User: My target is an OmpH family outer membrane protein from Flavobacteriaceae: MKKIITFCFFTLALLFGSQNVSAQSVMEINNTANVKANALKKSIKFNDKTLEDVYQAYKLYETKIASLNKNIVNDPQMLATEKQNTKDRLDAKLKELFTEEQYDVYKSLNTN
My starting design is a 65-residue minibinder: SMEDEIDELLILIKDLSDEQFEKFIKILKEKFDDEDVEYIKKLKKAAENFDVKEYKKIVKILAED

Computed backbone of the complex, before any changes:
């Protein structure tokens, strides 16, 4: 499987030239997701297993937000709509991960 | 780490149009078995659907030998 990952990067470089994302951008997305997940844990009190799943959910959320910001440049209303749709998906995933009580606390914090 | 590289790959493929993604997949199929290539397609779909469990499963598969 590692060979397919290397080949993916080679193929993307060949087809589309320079990469549009740097290792720094990936680290920034993942660091932001980690900060948000840990901040939420301080407020809601869930275990480390749930923390990992919350972190992964925020990572997918932050990745999508970054993509929307990059790709929807000239339509602020569409950008806002797509960001809200992405937030709704994050909320739905967190509802699956949390108990009803934990999710009620989450919604009361009004966080992203 | 390999997990970080897979995260970077996801960012790149999410920026592709549907047409660009299909061209990318077609080239992967020239070198790799369809089953292996399906993991790349499933990774993108799991991320789009916020399927954290499926995403983590695929990342683990892609990171292993």
């Amino acid at each position: 499987m590692k060979k397919i990952i290397t080949f993916c990067f080679f193929t993307l470089a060949l087809l589309f030239g320079s990469q549009n994302v740097s290792a720094q951008s990936v680290m920034e997305i993942n660091n932001t997701a980690n900060v948000k997940a840990n901040a939420l844990k301080k407020s809601i009190k869930f275990n480390d297993k749930t923390l990992e799943d919350v972190y992964q959910a925020y990572k997918l959320y932050e990745t999508k937000i970054a993509s929307l910001n990059k790709n929807i440049v000239n339509d602020p209303q569409m950008l806002a709509t797509e960001k809200q749709n992405t937030k709704d998906r994050l909320d739905a995933k967190l509802k699956e991960l949390f108990t009803e009580e934990q999710y009620d606390v989450y919604k009361s914090l009004n966080t992203n | 780490s390999m997990e970080d590289e897979i995260d970077e790959l996801l960012i790149l493929i999410k920026d592709l149009s549907d047409e660009q993604f299909e061209k990318f997949i077609k080239i992967l199929k020239e070198k790799f078995d369809d089953e292996d290539v399906e993991y790349i397609k499933k990774l993108k779909k799991a991320a789009e659907n916020f399927d954290v469990k499926e995403y983590k499963k695929i990342v683990k598969i892609l990171a292993e030998d």
Where does it sit?

Expert: All structures and binding effects here are computed, not measured. The binder has four helices. Its L9, L12, F24, I27 and L28 cover the hydrophobic stretch of the target's N-terminal helix, around F7 to L15. Binder D7 and D15 form salt bridges with target K59 and K70, while binder F50 and V52 rest against a patch that includes target A57, L60, Y61 and L90.

User: Say we engineer D15T/Y55I into the binder. Gain, loss, or no real change?

Expert: A predicted loss, so the starting design remains the incumbent. Binder D15, in helix 1, hydrogen bonds to target S67 and N71 besides pairing with K70, and Y55, in helix 4, leans on target L60. Removing the charge or the ring could be costly, but the variant has no reliable pose and neither mutation is isolated.

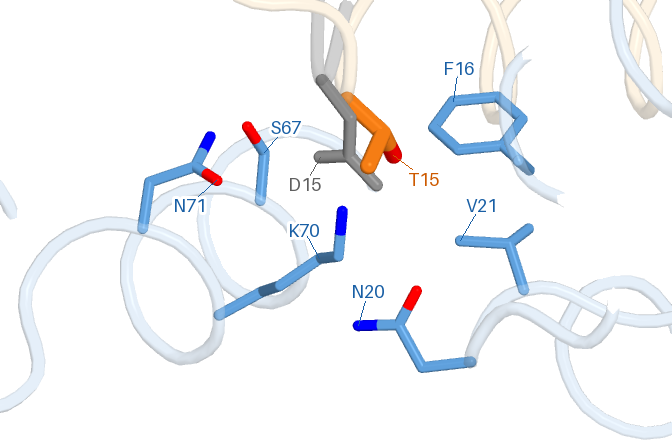
Binder D15T near target S67, K70 and N71, with the old side chain gray, the new one orange and the target's residues blue. Only one of the repeated predictions is pictured each time, with dashes for its possible hydrogen bonds; a bond that most other predictions lack is treated as absent in the text.

User: My colleague thinks L9K/I27P binds more poorly than the incumbent. Is that true?

Expert: Yes, it is predicted to bind far more poorly. Binder L9, in helix 1, meets target C8 and F9, and I27, in helix 2, meets target F7, T11 and L15. The new arrangement is uncertain, but lysine presumably brings charge to a greasy surface, while proline may break the helix.

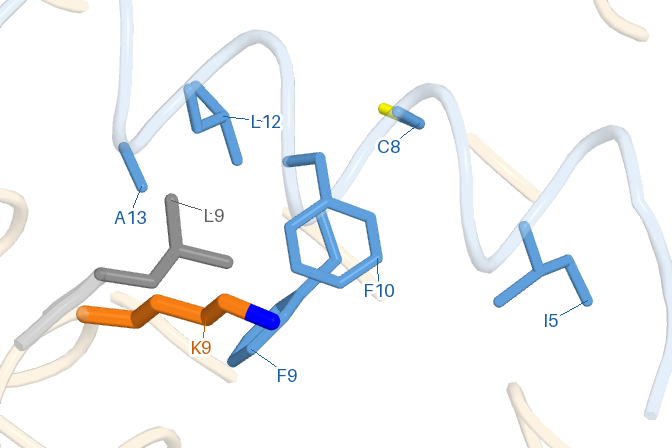
Binder L9K beside target I5, C8, F9 and L12.

User: What's the likely effect of I13L?

Expert: Likely no real change in predicted binding, so the incumbent stays. Either side chain at this helix 1 position only grazes target L12, leaving little to gain or lose.

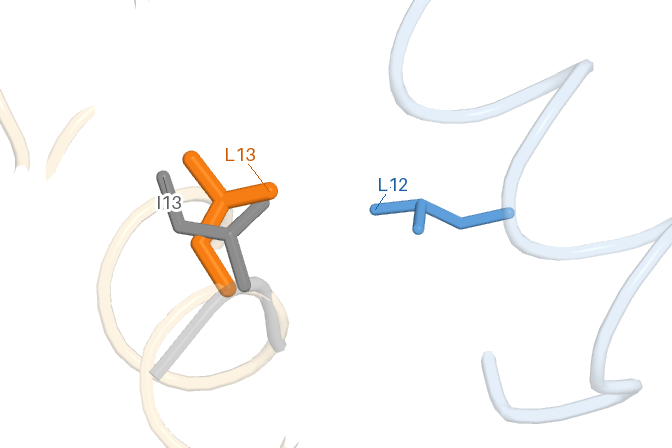
Binder I13L next to target L12.

User: Give me a call on D4E/D7E: keep, cut, or indifferent?

Expert: Cut; modelled binding worsens. In helix 1, binder D4 just brushes target V26 and N30, whereas D7 hydrogen bonds to target N30 and pairs with K59. Glutamate keeps the charge but adds a carbon, which might misalign those interactions. There is no dependable pose to check that against.

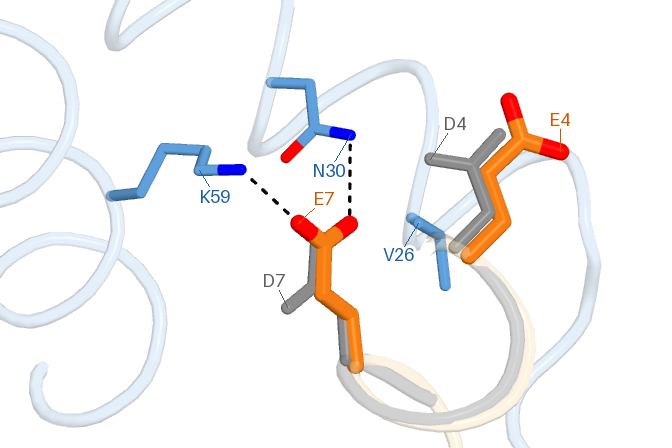
Binder D4E/D7E with target V26, N30 and K59.

User: Suppose we put in L9W. Gain, loss, or no real change?

Expert: A loss, by prediction. Tryptophan is hydrophobic too, but it may be too bulky for the space leucine fills against target C8 and F9. The variant cannot be placed with confidence, so that remains an inference.

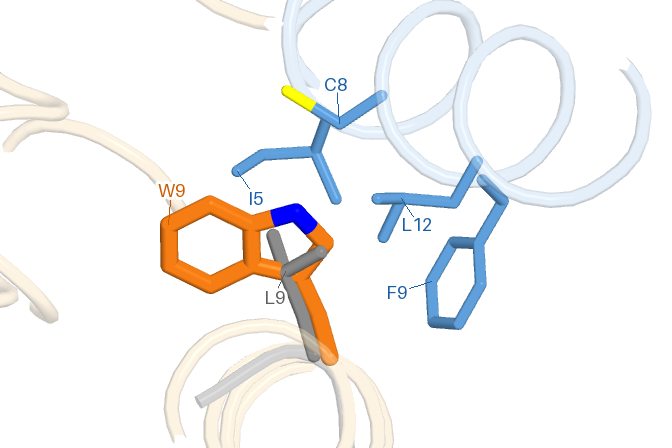
Binder L9W among target I5, C8, F9 and L12.

User: Is D7E/Y39I weaker than the incumbent, as my colleague suspects?

Expert: Yes, the prediction agrees. It alters binder D7, the partner of target N30 and K59, and removes the helix 3 ring lying against target M1. The new contacts are unresolved. Both variants containing D7E lose, which casts suspicion on it, though each carries a second mutation.

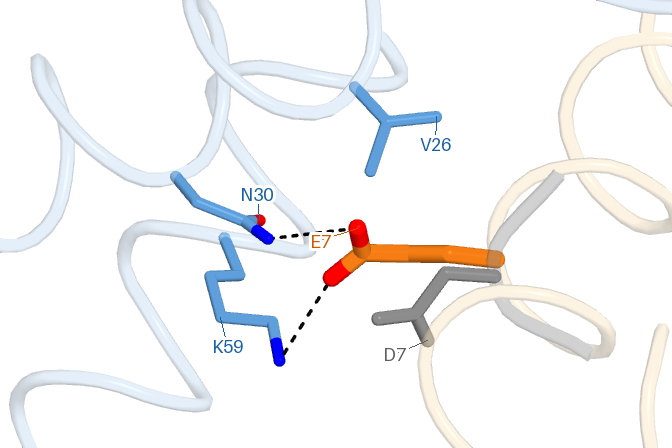
Binder D7E near target V26, N30 and K59.

User: What should I expect from K14M?

Expert: A gain in predicted binding, making this the new incumbent. Binder K14, in helix 1, rests on target T63, while methionine only skims target T63, K64, S67 and N71. Elsewhere, binder L10 picks up target T63 and binder I61 leaves target M1. These contacts don't clearly explain the gain, though removing a positive charge near target K64 may help.

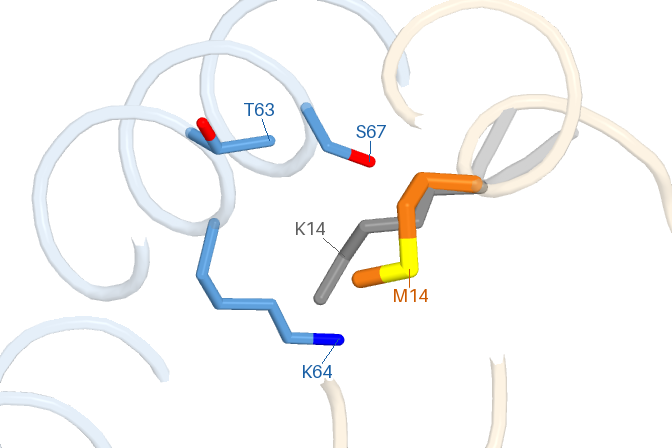
Binder K14M beside target T63, K64 and S67.

User: Keep, cut, or indifferent on E8I/D15N?

Expert: Indifferent; computed binding is flat, and neither mutation is adopted here. In helix 1, binder I8 retains glutamate's contacts with target F9 and V26 but drops V21. Binder N15 lies against target K70, without aspartate's salt bridge or its hydrogen bonds to S67 and N71. Binder I6 also loses target I5. The contacts leave it unclear why this costs so little.

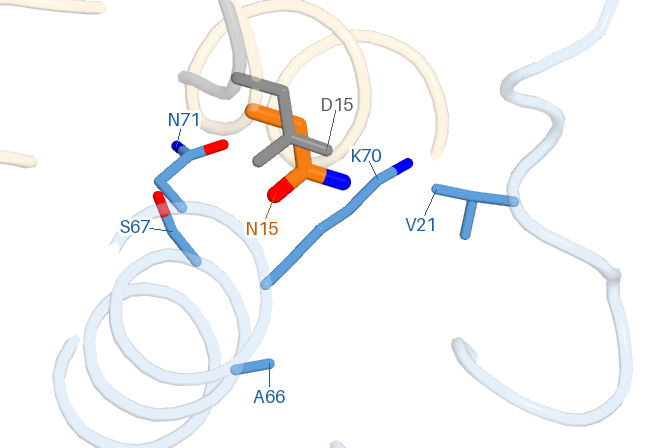
Binder D15N with target S67, K70 and N71.

User: Say we introduce D4M/I27V. Does binding rise, fall or hold?

Expert: It is predicted to rise, and both mutations join K14M in the incumbent. Where binder D4 hardly reaches the target, M4 settles against target V26 and M27, hydrophobic partners that suit methionine. Binder V27 touches target F7, T11 and L15 just as isoleucine does. That points toward D4M, but the pair cannot be separated.

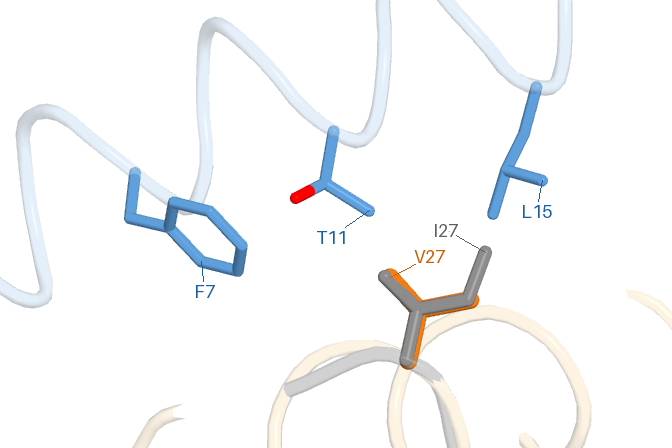
Binder I27V facing target F7, T11 and L15.

User: My colleague expects D65N to weaken binding. Do you agree?

Expert: No, predicted binding is comparable, and the incumbent stands. The binder's last residue trades a salt bridge with target K2 for a glancing touch. An ion pair at a potentially mobile chain end may be worth little.

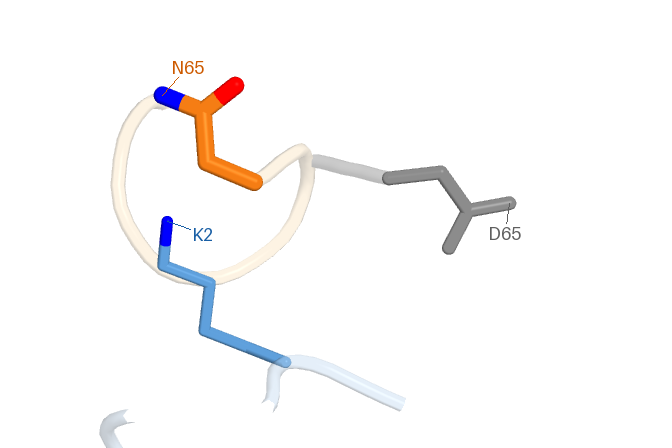
Binder D65N near target K2, with the old binder laid onto the new pose.

User: What's the likely effect of E48Y/V52D?

Expert: Likely a large loss in modelled binding. Binder Y48, in helix 3, keeps the backbone hydrogen bond to target R89 and adds packing there. In helix 4, binder V52 nestles against target Q56, A57 and K93. Aspartate loses A57 and, despite a salt bridge to K93, sits close to the target's negative D53. Binder K56 also switches from target D53 to E52. Repulsion and lost packing are plausible causes, though E48Y may contribute.

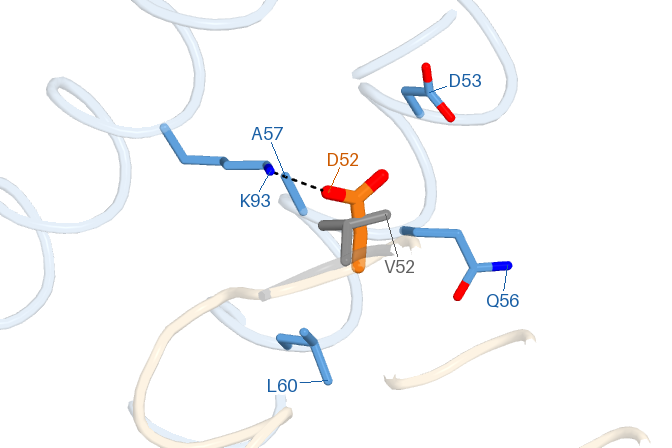
Binder V52D among target D53, Q56, A57 and K93.

User: Your call on V37I/V52A: keep, cut, or indifferent?

Expert: Cut; expected binding worsens sharply. Binder position 37, in helix 3, scarcely reaches target I4 either way. Binder A52 holds target Q56 but loses A57 and K93, and binder K56 again moves to target E52. Binder K53 also nears the like-charged target K49. Neither variant isolates position 52, but together they suggest that valine's nonpolar bulk matters.

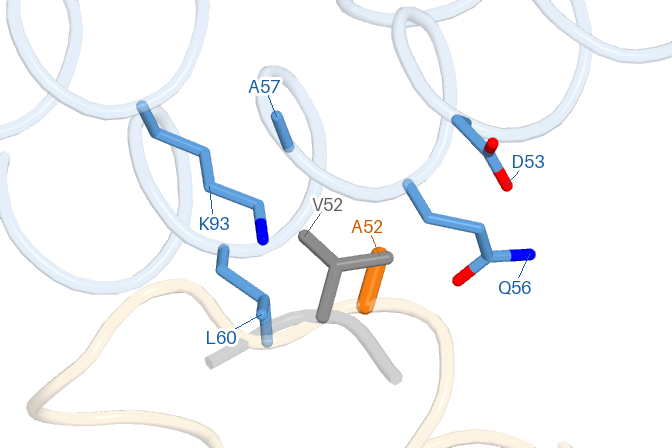
Binder V52A with target Q56, A57, L60 and K93.

User: Say we make I11L. Gain, loss, or no real change?

Expert: No real change is predicted, so the incumbent holds. Leucine in this helix 1 position keeps target V21 and I29 and gives up V26. That hydrophobic patch seems to accept either shape.

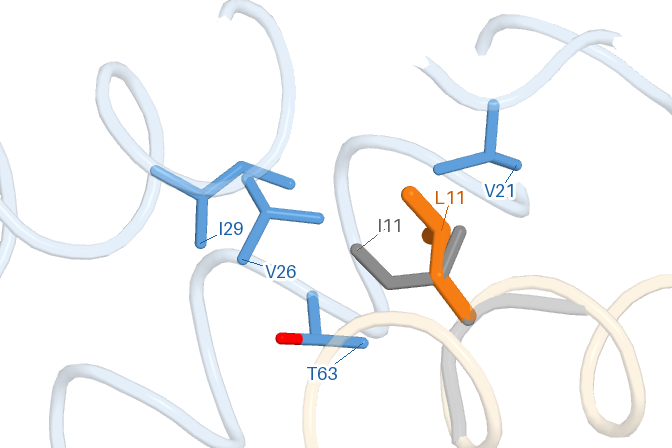
Binder I11L beside target V21, V26, I29 and T63.

User: Would V27L bind more poorly, as my colleague believes?

Expert: No, modelled binding is similar, and valine stays. Leucine maintains contact with target T11 and L15 while losing F7. This part of helix 2 appears to tolerate several aliphatic side chains.

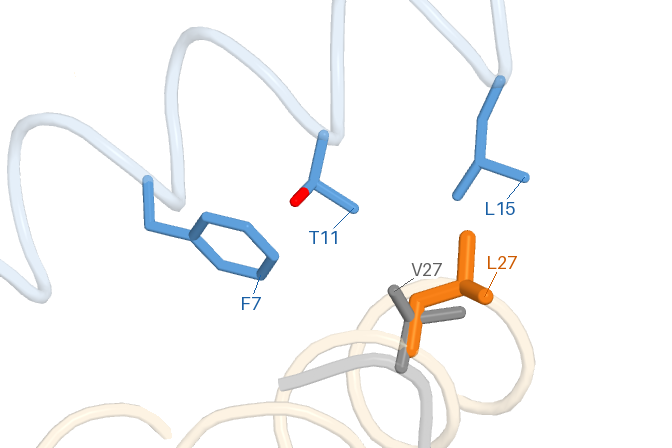
Binder V27L near target F7, T11 and L15.

User: How is I11L/D15N likely to fare?

Expert: Likely a gain in computed binding, and it becomes the incumbent. Binder L11 keeps target V21 but exchanges V26 and I29 for T63 and S67. Binder N15 retains the hydrogen bond to target S67 and contact with K70, losing the salt bridge and the bond to N71. Binder E8 adds target A23. Since I11L alone and D15N with E8I are neutral, the two may cooperate, although that earlier D15N variant also lacks D4M/I27V.

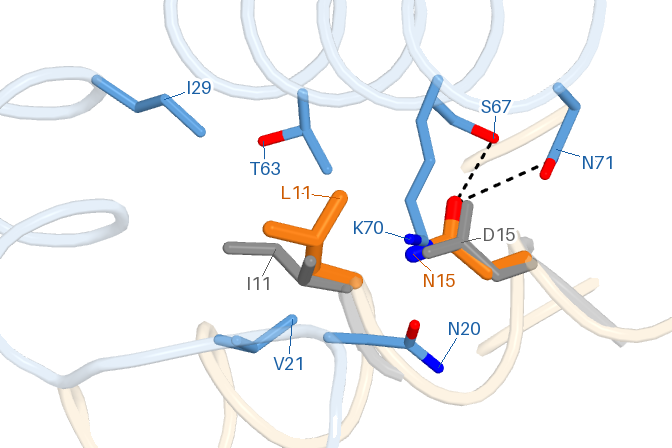
Binder I11L/D15N with target V21, I29, T63, S67, K70 and N71.

User: And D65N on this incumbent: keep, cut, or indifferent?

Expert: Indifferent; predicted binding is level, so aspartate remains. Binder N65 gives up the salt bridge to target K2 and lies against target M1, taking over a backbone hydrogen bond from binder E64. The tail seems able to rearrange at little cost.

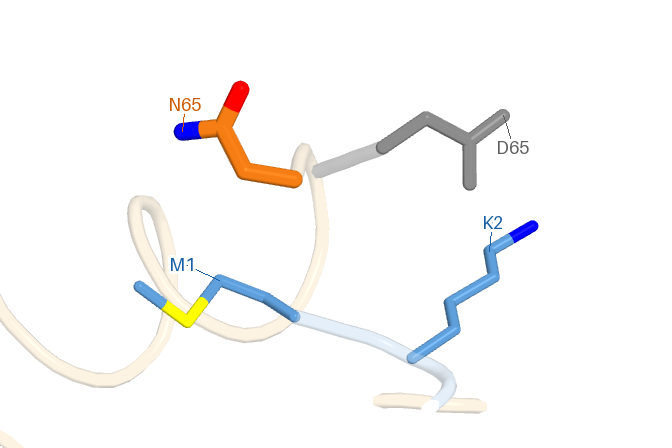
Binder D65N beside target M1 and K2.

User: Suppose we engineer in L9P. Gain, loss, or no real change?

Expert: A large predicted loss. Proline keeps target F9 but touches I5 in place of C8. Other helix 1 contacts shift too, and binder D7 loses its hydrogen bond to target N30. Proline lacks the backbone NH that a helix relies on, so distortion probably compounds the loss of leucine's fit.

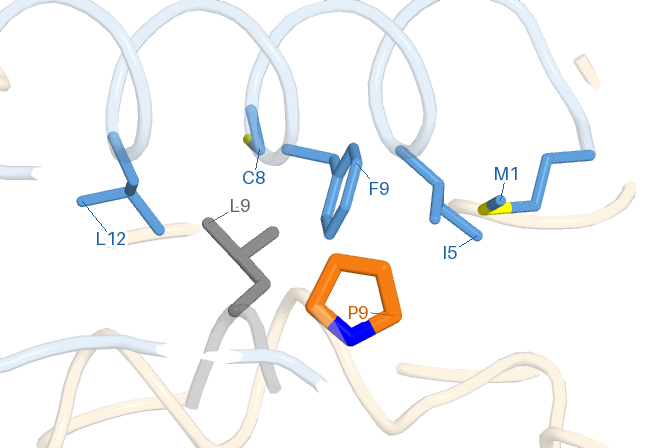
Binder L9P among target I5, C8, F9 and L12.

User: My colleague says L28A/L62R binds more poorly than the incumbent. What's your opinion?

Expert: Yes, much more poorly in the prediction. Binder L28, in helix 2, sits against target F7 and C8, whereas alanine makes no lasting contact. In helix 4, binder L62 touches target I5, but arginine goes to target M1 instead. The hydrogen bond from binder N15 to target S67 also disappears. Poorer coverage of the hydrophobic target helix is a reasonable explanation, and either mutation could be responsible.

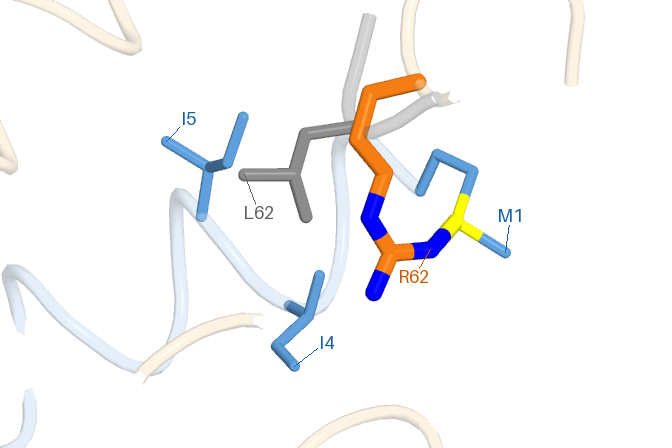
Binder L62R near target M1, I4 and I5.

User: Which design comes out best overall?

Expert: The one carrying D4M/I11L/K14M/D15N/I27V: SMEMEIDELLLLIMNLSDEQFEKFIKVLKEKFDDEDVEYIKKLKKAAENFDVKEYKKIVKILAED
It is predicted to bind far better than the starting design, and its interface is modelled with confidence.

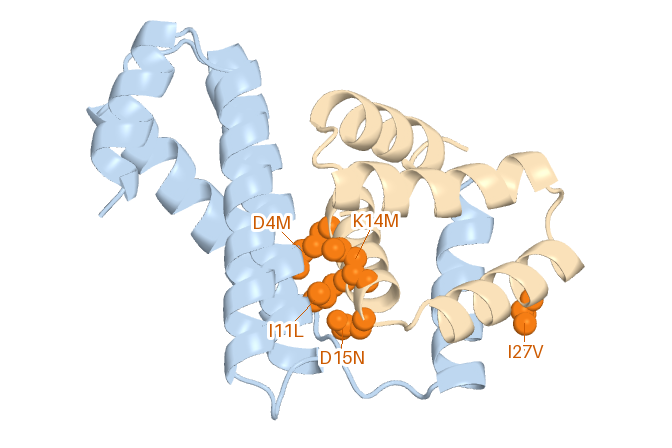
The whole final complex, with the target pale blue, the binder pale orange and side chains that differ from the start as orange spheres.

User: So what does this target want from a binder?

Expert: The predictions favor well-fitted hydrophobic side chains along the target's N-terminal helix, supplied by binder L9, L12, F24, L28, F32 and L62. Leucine beats both tryptophan and proline at position 9, while position 27 accepts valine or leucine. At the second patch, binder F50 lies among target L60, Y61 and L90, though no variant tests it, and binder position 52 appears to need a nonpolar side chain with valine's reach.

Along binder helix 1, the predictions favor methionine at 14, methionine at 4 in combination with V27, and L11 paired with N15 near target S67. They also support keeping the short D7 opposite target N30 and K59. Conservative mutations at binder positions 13 and 65 make little difference.

They argue against proline in the contacting helices, charge or excess bulk against the hydrophobic stretch, an acid beside target D53, and trimming binder L28 or V52 to alanine, although several of those lessons rest on paired mutations.